Interviewer: The target is a four-helix bundle copper-binding protein from Bacillales.

Target sequence: MIVRACNHCYDACLKEEHVNMMLESIRLDRECADICSFLAQAIGRGTPFISELAKVCDKICESCGNECKKHDHEQCQKCAEACL

Starting nanobody, numbered sequentially along its chain: QVQLQESGGGLVQAGGSLRLSCAASGRTDSLLSMGWFRKAPGKEREFVAAIRLYFGRTYYADSVKGRFAFSRDNAKNTVYLQMNSLKPEDTAVYYCVAADLHVNVRRMDEYPSYWGQGTQVTVSS

Modelled complex:
């Protein structure tokens, strides 16, 4: 699932030797996991803002996926595949 | 609570064109994506094309890129697949699919999704 893949990528990237090269991925992983989780909950509650929330979620997932696919690490490639 | 109805399939000679339609009814305001998968005899079901309904981005399998075009009519809750330059390899049952979860649209068959009954496309050589 996107939330699990992004949270795993977040944690794994923080543990990499060259973490300084992964900071944008780490930030976007957290944002992507959070917005996808929120959207699922909001839909379950019948949100009147589904259009706005879905657009933001799609944009963040696109940004996260595109950033993560730049890195060779398995966690990043799996996250990119989940997000895109 | 969502129903999908495909139409537009049929028999066509290689090089020809068809336009598939998928009309959604029911609780369609919760849908986040719609798309098309196809299943040929002896092959696994494969992704063809999809759209993120609110964002508007479209996605295509490499095998159909440049030949197939996705479009939609929001007023009718309908999506279309224009299939040009058809090949015998495109012969399959084409299924409309829709999801009310944010998922990788190429893998909508791996998540709880709504499916139509399928429409046959046959391309003769």
């Amino acid at each position: 699932m996107i939330v699990r893949a992004c949270n795993h990528c977040y944690d794994a990237c923080l543990k990499e030797e060259h973490v300084n090269m992964m900071l944008e991925s780490i930030r976007l992983d957290r944002e992507c996991a959070d917005i996808c989780s929120f959207l699922a909950q909001a839909i379950g509650r019948g949100t009147p803002f589904i259009s706005e929330l879905a657009k933001v979620c799609d944009k963040i997932c696109e940004s996260c996926g595109n950033e993560c696919k730049k890195h060779d690490h398995e966690q990043c490639q799996k996250c990119a595949e989940a997000c895109l | 609570q969502v129903q999908l109805q495909e139409s537009g399939g049929g028999l066509v000679q290689a090089g020809g064109s068809l336009r598939l339609s998928c009309a959604a009814s029911g609780r369609t305001d919760s849908l986040l994506s719609m798309g098309w998968f196809r299943k040929a005899p002896g092959k696994e079901r494969e992704f063809v094309a999809a759209i993120r309904l609110y964002f508007g981005r479209t996605y295509y399998a490499d095998s159909v890129k440049g030949r197939f075009a996705f479009s939609r009519d929001n007023a009718k809750n309908t999506v279309y697949l224009q299939m040009n330059s058809l090949k015998p390899e495109d012969t399959a049952v084409y299924y409309c699919v829709a999801a009310d979860l944010h998922v990788n649209v190429r893998r909508m068959d791996e998540y709880p999704s709504y499916w139509g009954q399928g429409t046959q496309v046959t391309v003769s050589s």

Designer: All structures and binding outcomes here are predictions from modeled complexes, not measurements.

Interviewer: The first edit is V103W, in the binder's CDR3, where Val103 only grazes the target's Ile2. How does it fare?

Designer: It comes out behind the starting design in the prediction. Tryptophan also just grazes Ile2, so the larger side chain seems to add bulk without useful packing.

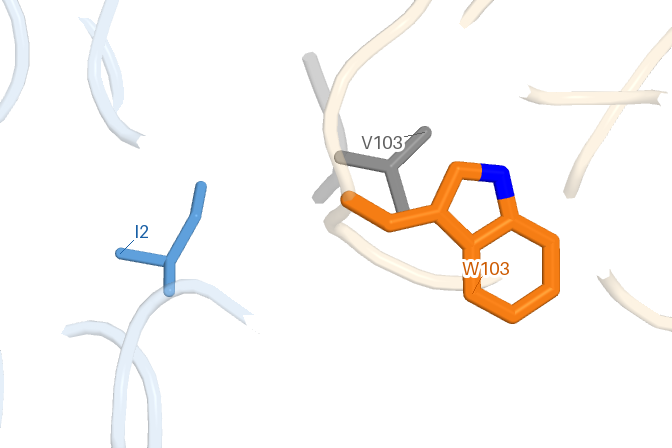
V103W beside the target's Ile2, with the old side chain in gray, the new one in orange and target residues in blue. Dashes in these pictures mark polar contacts in a single prediction; some don't hold up in repeat predictions, and the text doesn't count them.

Interviewer: In CDR2, Tyr54 lies against the target's Ile50, Ser51 and Ala54. What does Y54Q do?

Designer: Predicted binding is reduced, and the variant has no reliable placement on the target. A flexible, polar glutamine probably covers this largely nonpolar stretch of helix less well than a flat ring.

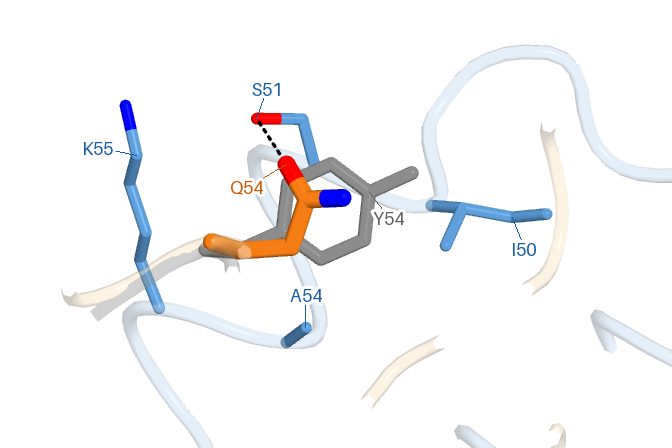
Y54Q with the target's Ile50, Ser51, Ala54 and Lys55.

Interviewer: What about N104Y? Asn104, in CDR3, hydrogen-bonds to the backbone of the target's Glu81.

Designer: That is a predicted loss. Tyrosine rests on the target's Ala82, and the binder's Tyr59 and His102 pick up packing, but the backbone hydrogen bond goes, as does the salt bridge from the binder's Arg107 to Glu81. A small polar side chain may suit this spot better.

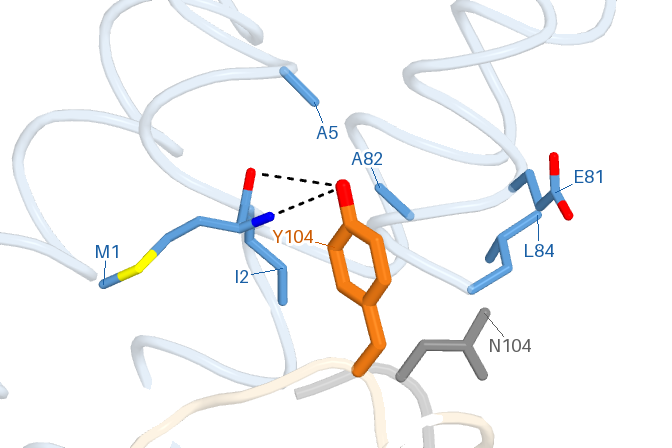
N104Y near the target's Glu81, Ala82 and Leu84.

Interviewer: Leu32, in CDR1, nestles against the target's Ile43 and Ile50. How does L32V compare?

Designer: Predicted binding is essentially unchanged, so the starting design stays. Valine keeps Ile50 but falls short of Ile43. Meanwhile the binder's Leu101 meets the target's Ala40, and Asn104 gains a hydrogen bond to the target's Glu81, which may offset the shorter reach.

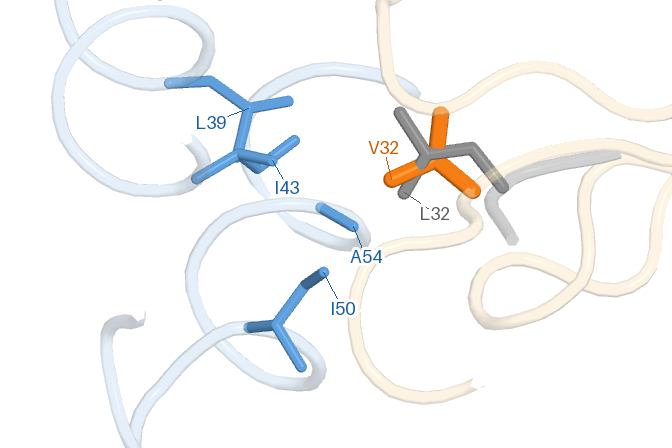
L32V with the target's Leu39, Ile43, Ile50 and Ala54.

Interviewer: His102, in CDR3, touches the target's Ile2, Cys57, Asp58 and Cys61, and hydrogen-bonds to Asp58. What happens with H102I?

Designer: It scores below the best design so far, and its position on the target is uncertain. Isoleucine's side chain cannot donate a hydrogen bond, so it likely makes a poor neighbor for the acidic Asp58.

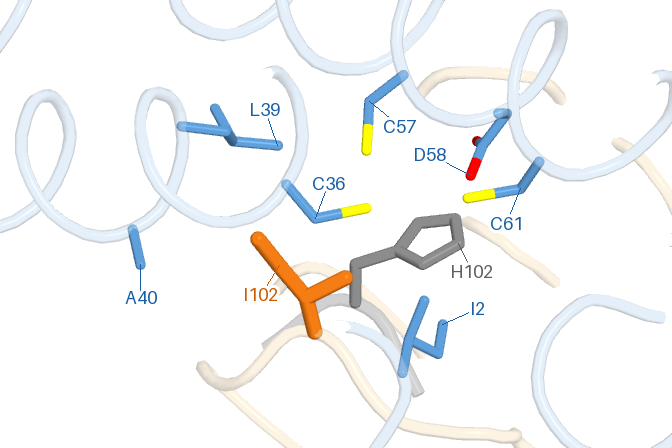
H102I among the target's Ile2, Cys36, Cys57, Asp58 and Cys61.

Interviewer: Next is L32T+Y111K. Leu32 sits on the target's Ile43 and Ile50, while Tyr111, in CDR3, brushes the target's Met1.

Designer: The predicted loss is large, with no dependable model of the complex. Threonine puts a hydroxyl into a greasy contact, and lysine adds a positive charge near the start of the target chain. Either could be responsible.

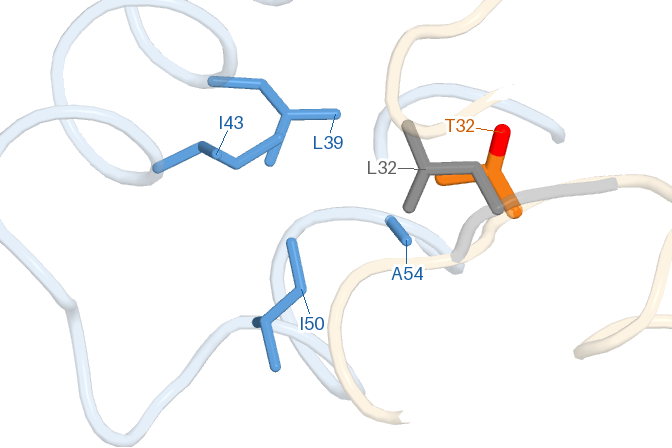
L32T with the target's Leu39, Ile43, Ile50 and Ala54.

Interviewer: And R52L+R57E, both in CDR2? Arg52 leans on the target's Asp58, and Arg57 forms a salt bridge with its Glu62.

Designer: The variant falls far behind in the prediction and settles into no clear binding arrangement. It removes two positive charges facing an acidic surface and adds a negative one. Repulsion is a plausible cause, though the two edits cannot be judged separately.

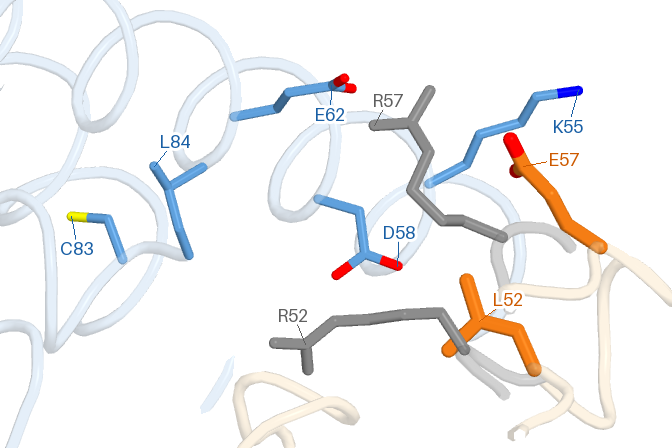
R52L+R57E with the target's Lys55, Asp58, Glu62, Cys83 and Leu84.

Interviewer: What does L32Y make of Leu32's contact with the target's two isoleucines?

Designer: Predicted binding is sharply reduced, and the binder cannot be placed with confidence. Since valine is tolerated here, the site seems to accept a modest aliphatic group but not a long ring tipped with a hydroxyl.

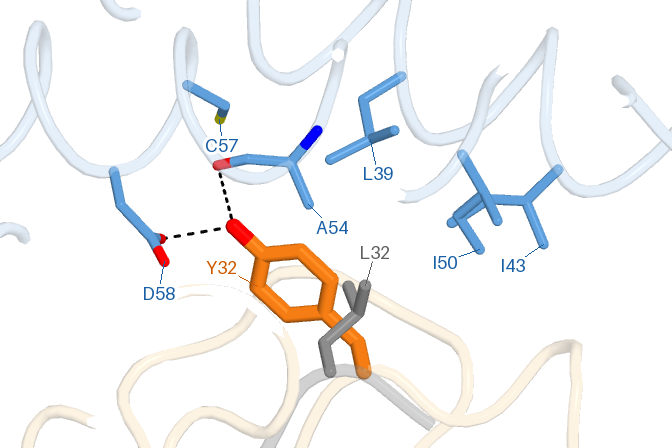
L32Y with the target's Leu39, Ile43, Ile50 and Ala54.

Interviewer: Now Y59A+R107S. Tyr59, in CDR2, has no consistent target contact, and Arg107, in CDR3, packs and forms a salt bridge with the target's Glu81.

Designer: It scores level with the best design so far and is not kept. Ala59 skims the target's Leu84, and Ser107 holds no lasting contact. The binder's Arg57 trades its salt bridge with the target's Glu62 for hydrogen bonds to the backbone of Asp58 and Cys83. The binder's His102 exchanges the target's Cys61 for Leu39, and Asn104 loses its backbone bond. Apparently the interface can rearrange to make up for those missing polar contacts.

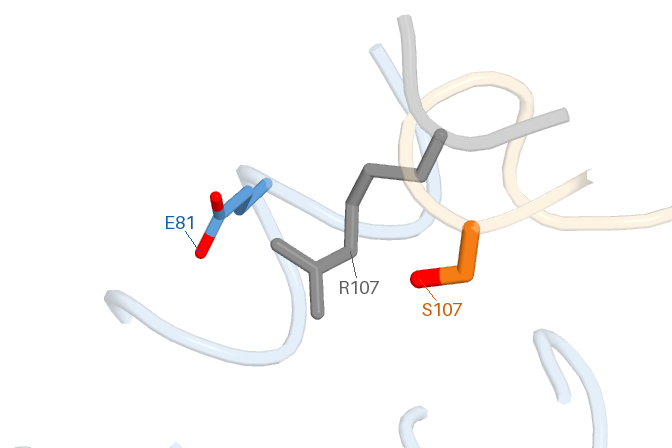
R107S beside the target's Glu81.

Interviewer: How does Y54N do, replacing the ring that covers the target's Ile50, Ser51 and Ala54?

Designer: It scores far below the starting design, with no trustworthy pose. As with glutamine, an amide appears to be a poor substitute for the ring, and asparagine has even less reach.

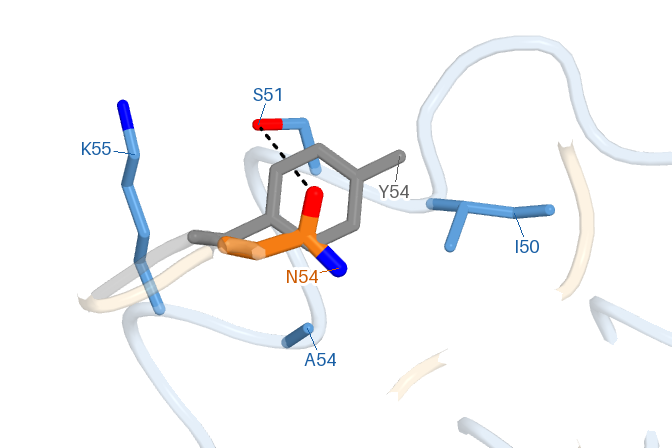
Y54N with the target's Ile50, Ser51, Ala54 and Lys55.

Interviewer: D29F+Y54V changes that same tyrosine along with Asp29, a CDR1 residue in faint contact with the target's Ile50. What is the result?

Designer: A large predicted loss, and the way it would dock is unclear. Both new side chains are hydrophobic, so extra greasiness is no guarantee. Losing the ring at binder position 54 fits the earlier results, but Phe29 could also contribute.

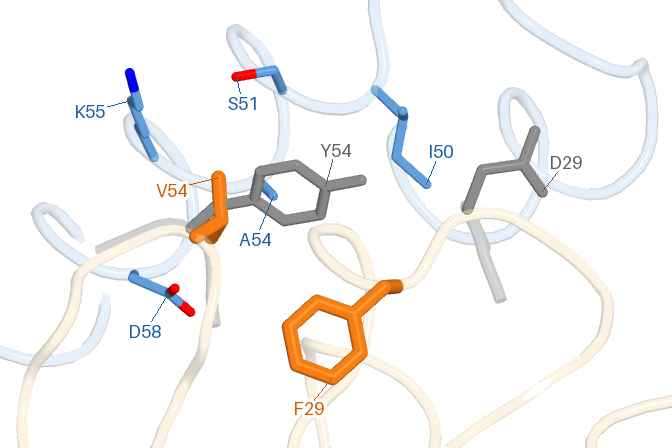
D29F+Y54V laid onto the earlier design's pose, with the target's Ile50, Ser51, Ala54, Lys55 and Asp58.

Interviewer: Phe55, in CDR2, lies across the target's Asp58, Lys59 and Glu62. What does F55A do?

Designer: It comes out ahead in the prediction and becomes the best design so far. Alanine touches only Asp58. The binder's Leu32 gains the target's Leu39, while Arg52 loses its packing and His102 its hydrogen bond with Asp58. The contacts do not explain the gain well, but a nonpolar ring may be an awkward cover for charged side chains that favor water.

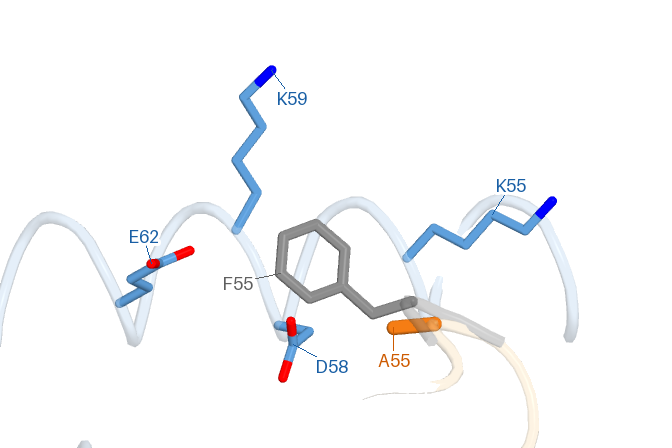
F55A with the target's Asp58, Lys59 and Glu62.

Interviewer: With Ala55 in place, N104M replaces the asparagine bonded to the backbone of the target's Glu81. How does that go?

Designer: Predicted binding is reduced. Like tyrosine, methionine gives up that bond to rest on the target's Ala82. The binder's His102 swaps packing for a hydrogen bond with the target's Asp58, Arg52 loses a salt bridge to Asp58, and Arg106 loses a backbone bond to the target's Leu84. Again, a larger, less polar residue seems ill suited here.

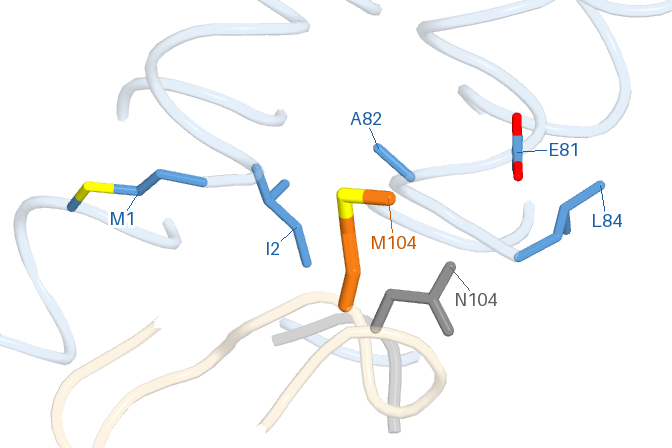
N104M near the target's Glu81, Ala82 and Leu84.

Interviewer: What about H102R? His102 now touches the target's Ile2, Cys36, Cys57, Asp58 and Cys61.

Designer: It is a predicted gain and is carried forward. Arginine packs along the three cysteines, forms a salt bridge with Asp58 and hydrogen-bonds to the backbone of the target's Cys83. The binder's Arg52 gives up its own bridge to Asp58, and Arg106 its bond to the target's Leu84. Arginine probably succeeds by combining a long packing surface with a charged, hydrogen-bonding tip, which isoleucine lacks.

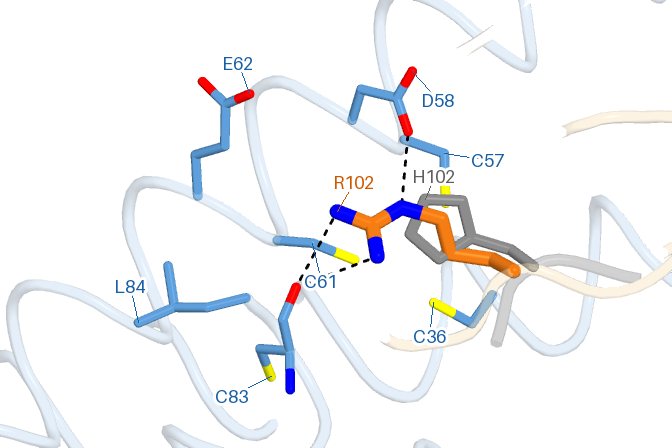
H102R with the target's Cys36, Cys57, Asp58, Cys61 and Cys83.

Interviewer: Y54R puts an arginine where Tyr54 meets the target's Ile50, Ser51 and Ala54. How does it compare?

Designer: It comes out behind the best design so far in the prediction. Arginine keeps all three contacts and adds a hydrogen bond to Ser51, so the contacts alone do not account for this. Its flexibility, or its charge near the target's Lys55, may be the cost.

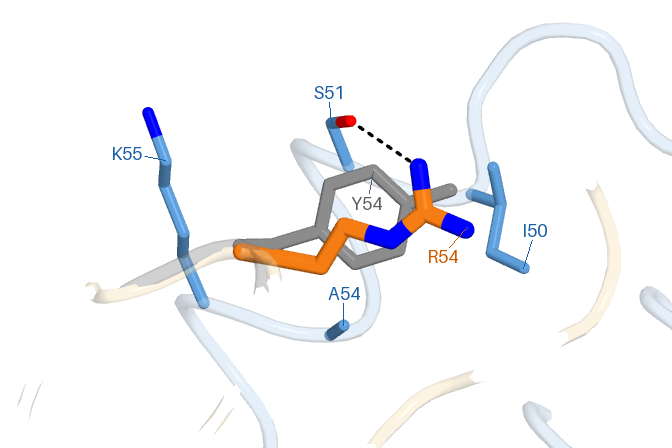
Y54R with the target's Ile50, Ser51, Ala54 and Lys55.

Interviewer: Y54H+Y111D changes the tyrosine on that same patch and the one brushing the target's Met1. What happens?

Designer: Predicted binding is improved, and both edits are kept. His54 holds the target's Ile50, Ser51 and Ala54, while Asp111 still only brushes Met1. Histidine preserves a flat ring, which may be why it fits, and aspartate changes the charge at the interface's edge. Neither is tried alone, so the credit belongs to the pair.

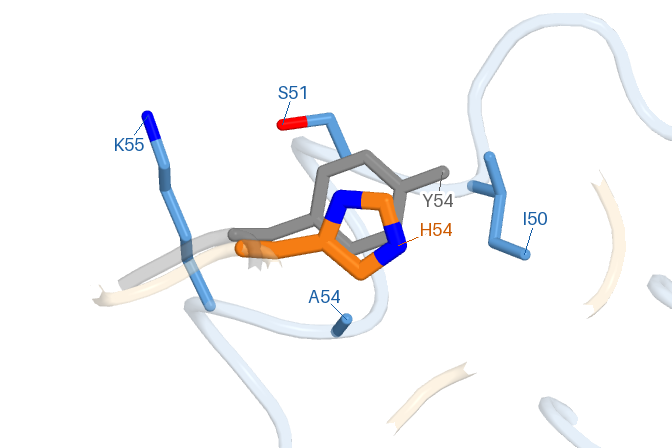
Y54H with the target's Ile50, Ser51, Ala54 and Lys55.

Interviewer: And D29S, at the aspartate that grazes the target's Ile50?

Designer: The prediction is about the same, so Asp29 stays. Serine also grazes Ile50, and the binder's Arg107 gains packing on the target's Glu81. This position seems too peripheral for a small polar swap to matter.

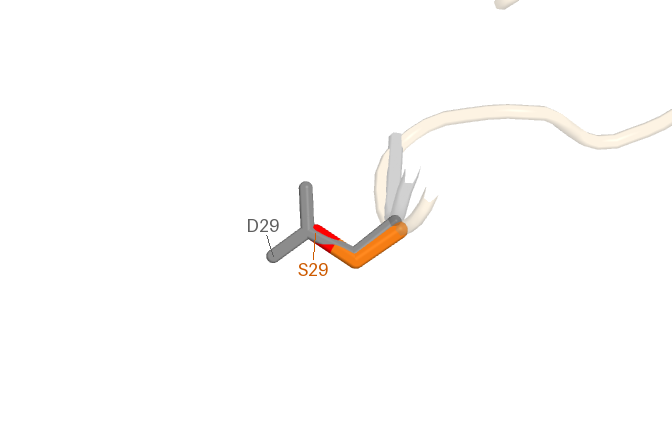
D29S, with no target residue close enough to be drawn.

Interviewer: What does H54S do to the histidine's hold on the target's Ile50, Ser51 and Ala54?

Designer: It scores below the best design so far. Serine reaches only Ala54. The binder's Leu32 also loses the target's Ile50, and Arg57 its bridge to the target's Glu62. New contacts from the binder's Tyr59, Leu101 and Arg102 do not compensate. Serine is probably too small to cover the patch.

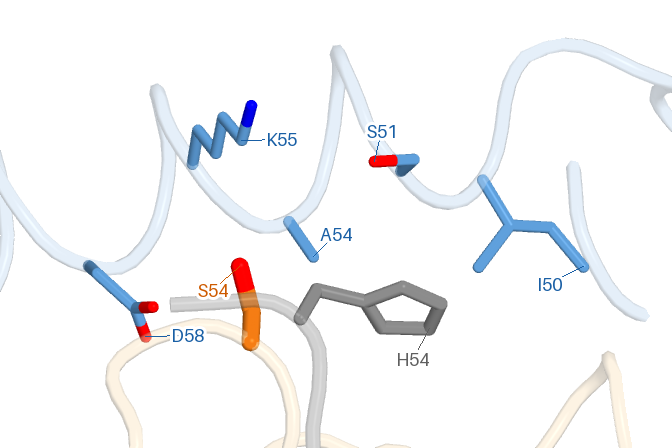
H54S with the target's Ile50, Ser51, Ala54, Lys55 and Asp58.

Interviewer: Which design is best overall?

Designer: The one carrying Y54H+F55A+H102R+Y111D. It scores far above the start in the prediction, and its interface is modeled with confidence.

Its sequence is: QVQLQESGGGLVQAGGSLRLSCAASGRTDSLLSMGWFRKAPGKEREFVAAIRLHAGRTYYADSVKGRFAFSRDNAKNTVYLQMNSLKPEDTAVYYCVAADLRVNVRRMDEDPSYWGQGTQVTVSS

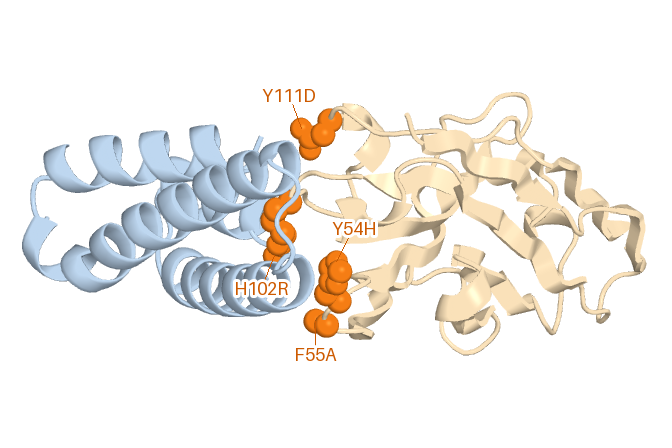
The whole final complex, with the target in pale blue, the binder in pale orange and side chains that differ from the start as orange spheres.

Interviewer: So what does this target want from a binder?

Designer: The predictions favor a nonpolar grip beside a charged one. Binder position 32 suits a modest aliphatic side chain, with leucine meeting the target's Leu39, Ile43 and Ile50. Binder position 54 suits a flat ring, tyrosine or histidine, over the target's Ile50, Ser51 and Ala54. At binder position 102, arginine does best, lying along the target's Cys36, Cys57 and Cys61 while pairing with Asp58 and the backbone of Cys83.

Polar contacts surround these. The binder's Arg57 and Arg107 pair with the target's Glu62 and Glu81, though those bridges appear replaceable. The binder's Arg52 and Asn104 bond to the target backbone at Leu84 and Glu81, respectively.

The predictions favor alanine over phenylalanine at binder position 55, which faces charged residues. They argue against bulky rings at binder positions 32 and 103, large hydrophobic residues at 104, isoleucine at 102, giving up the ring at 54, and replacing the CDR2 arginine pair with neutral and acidic side chains.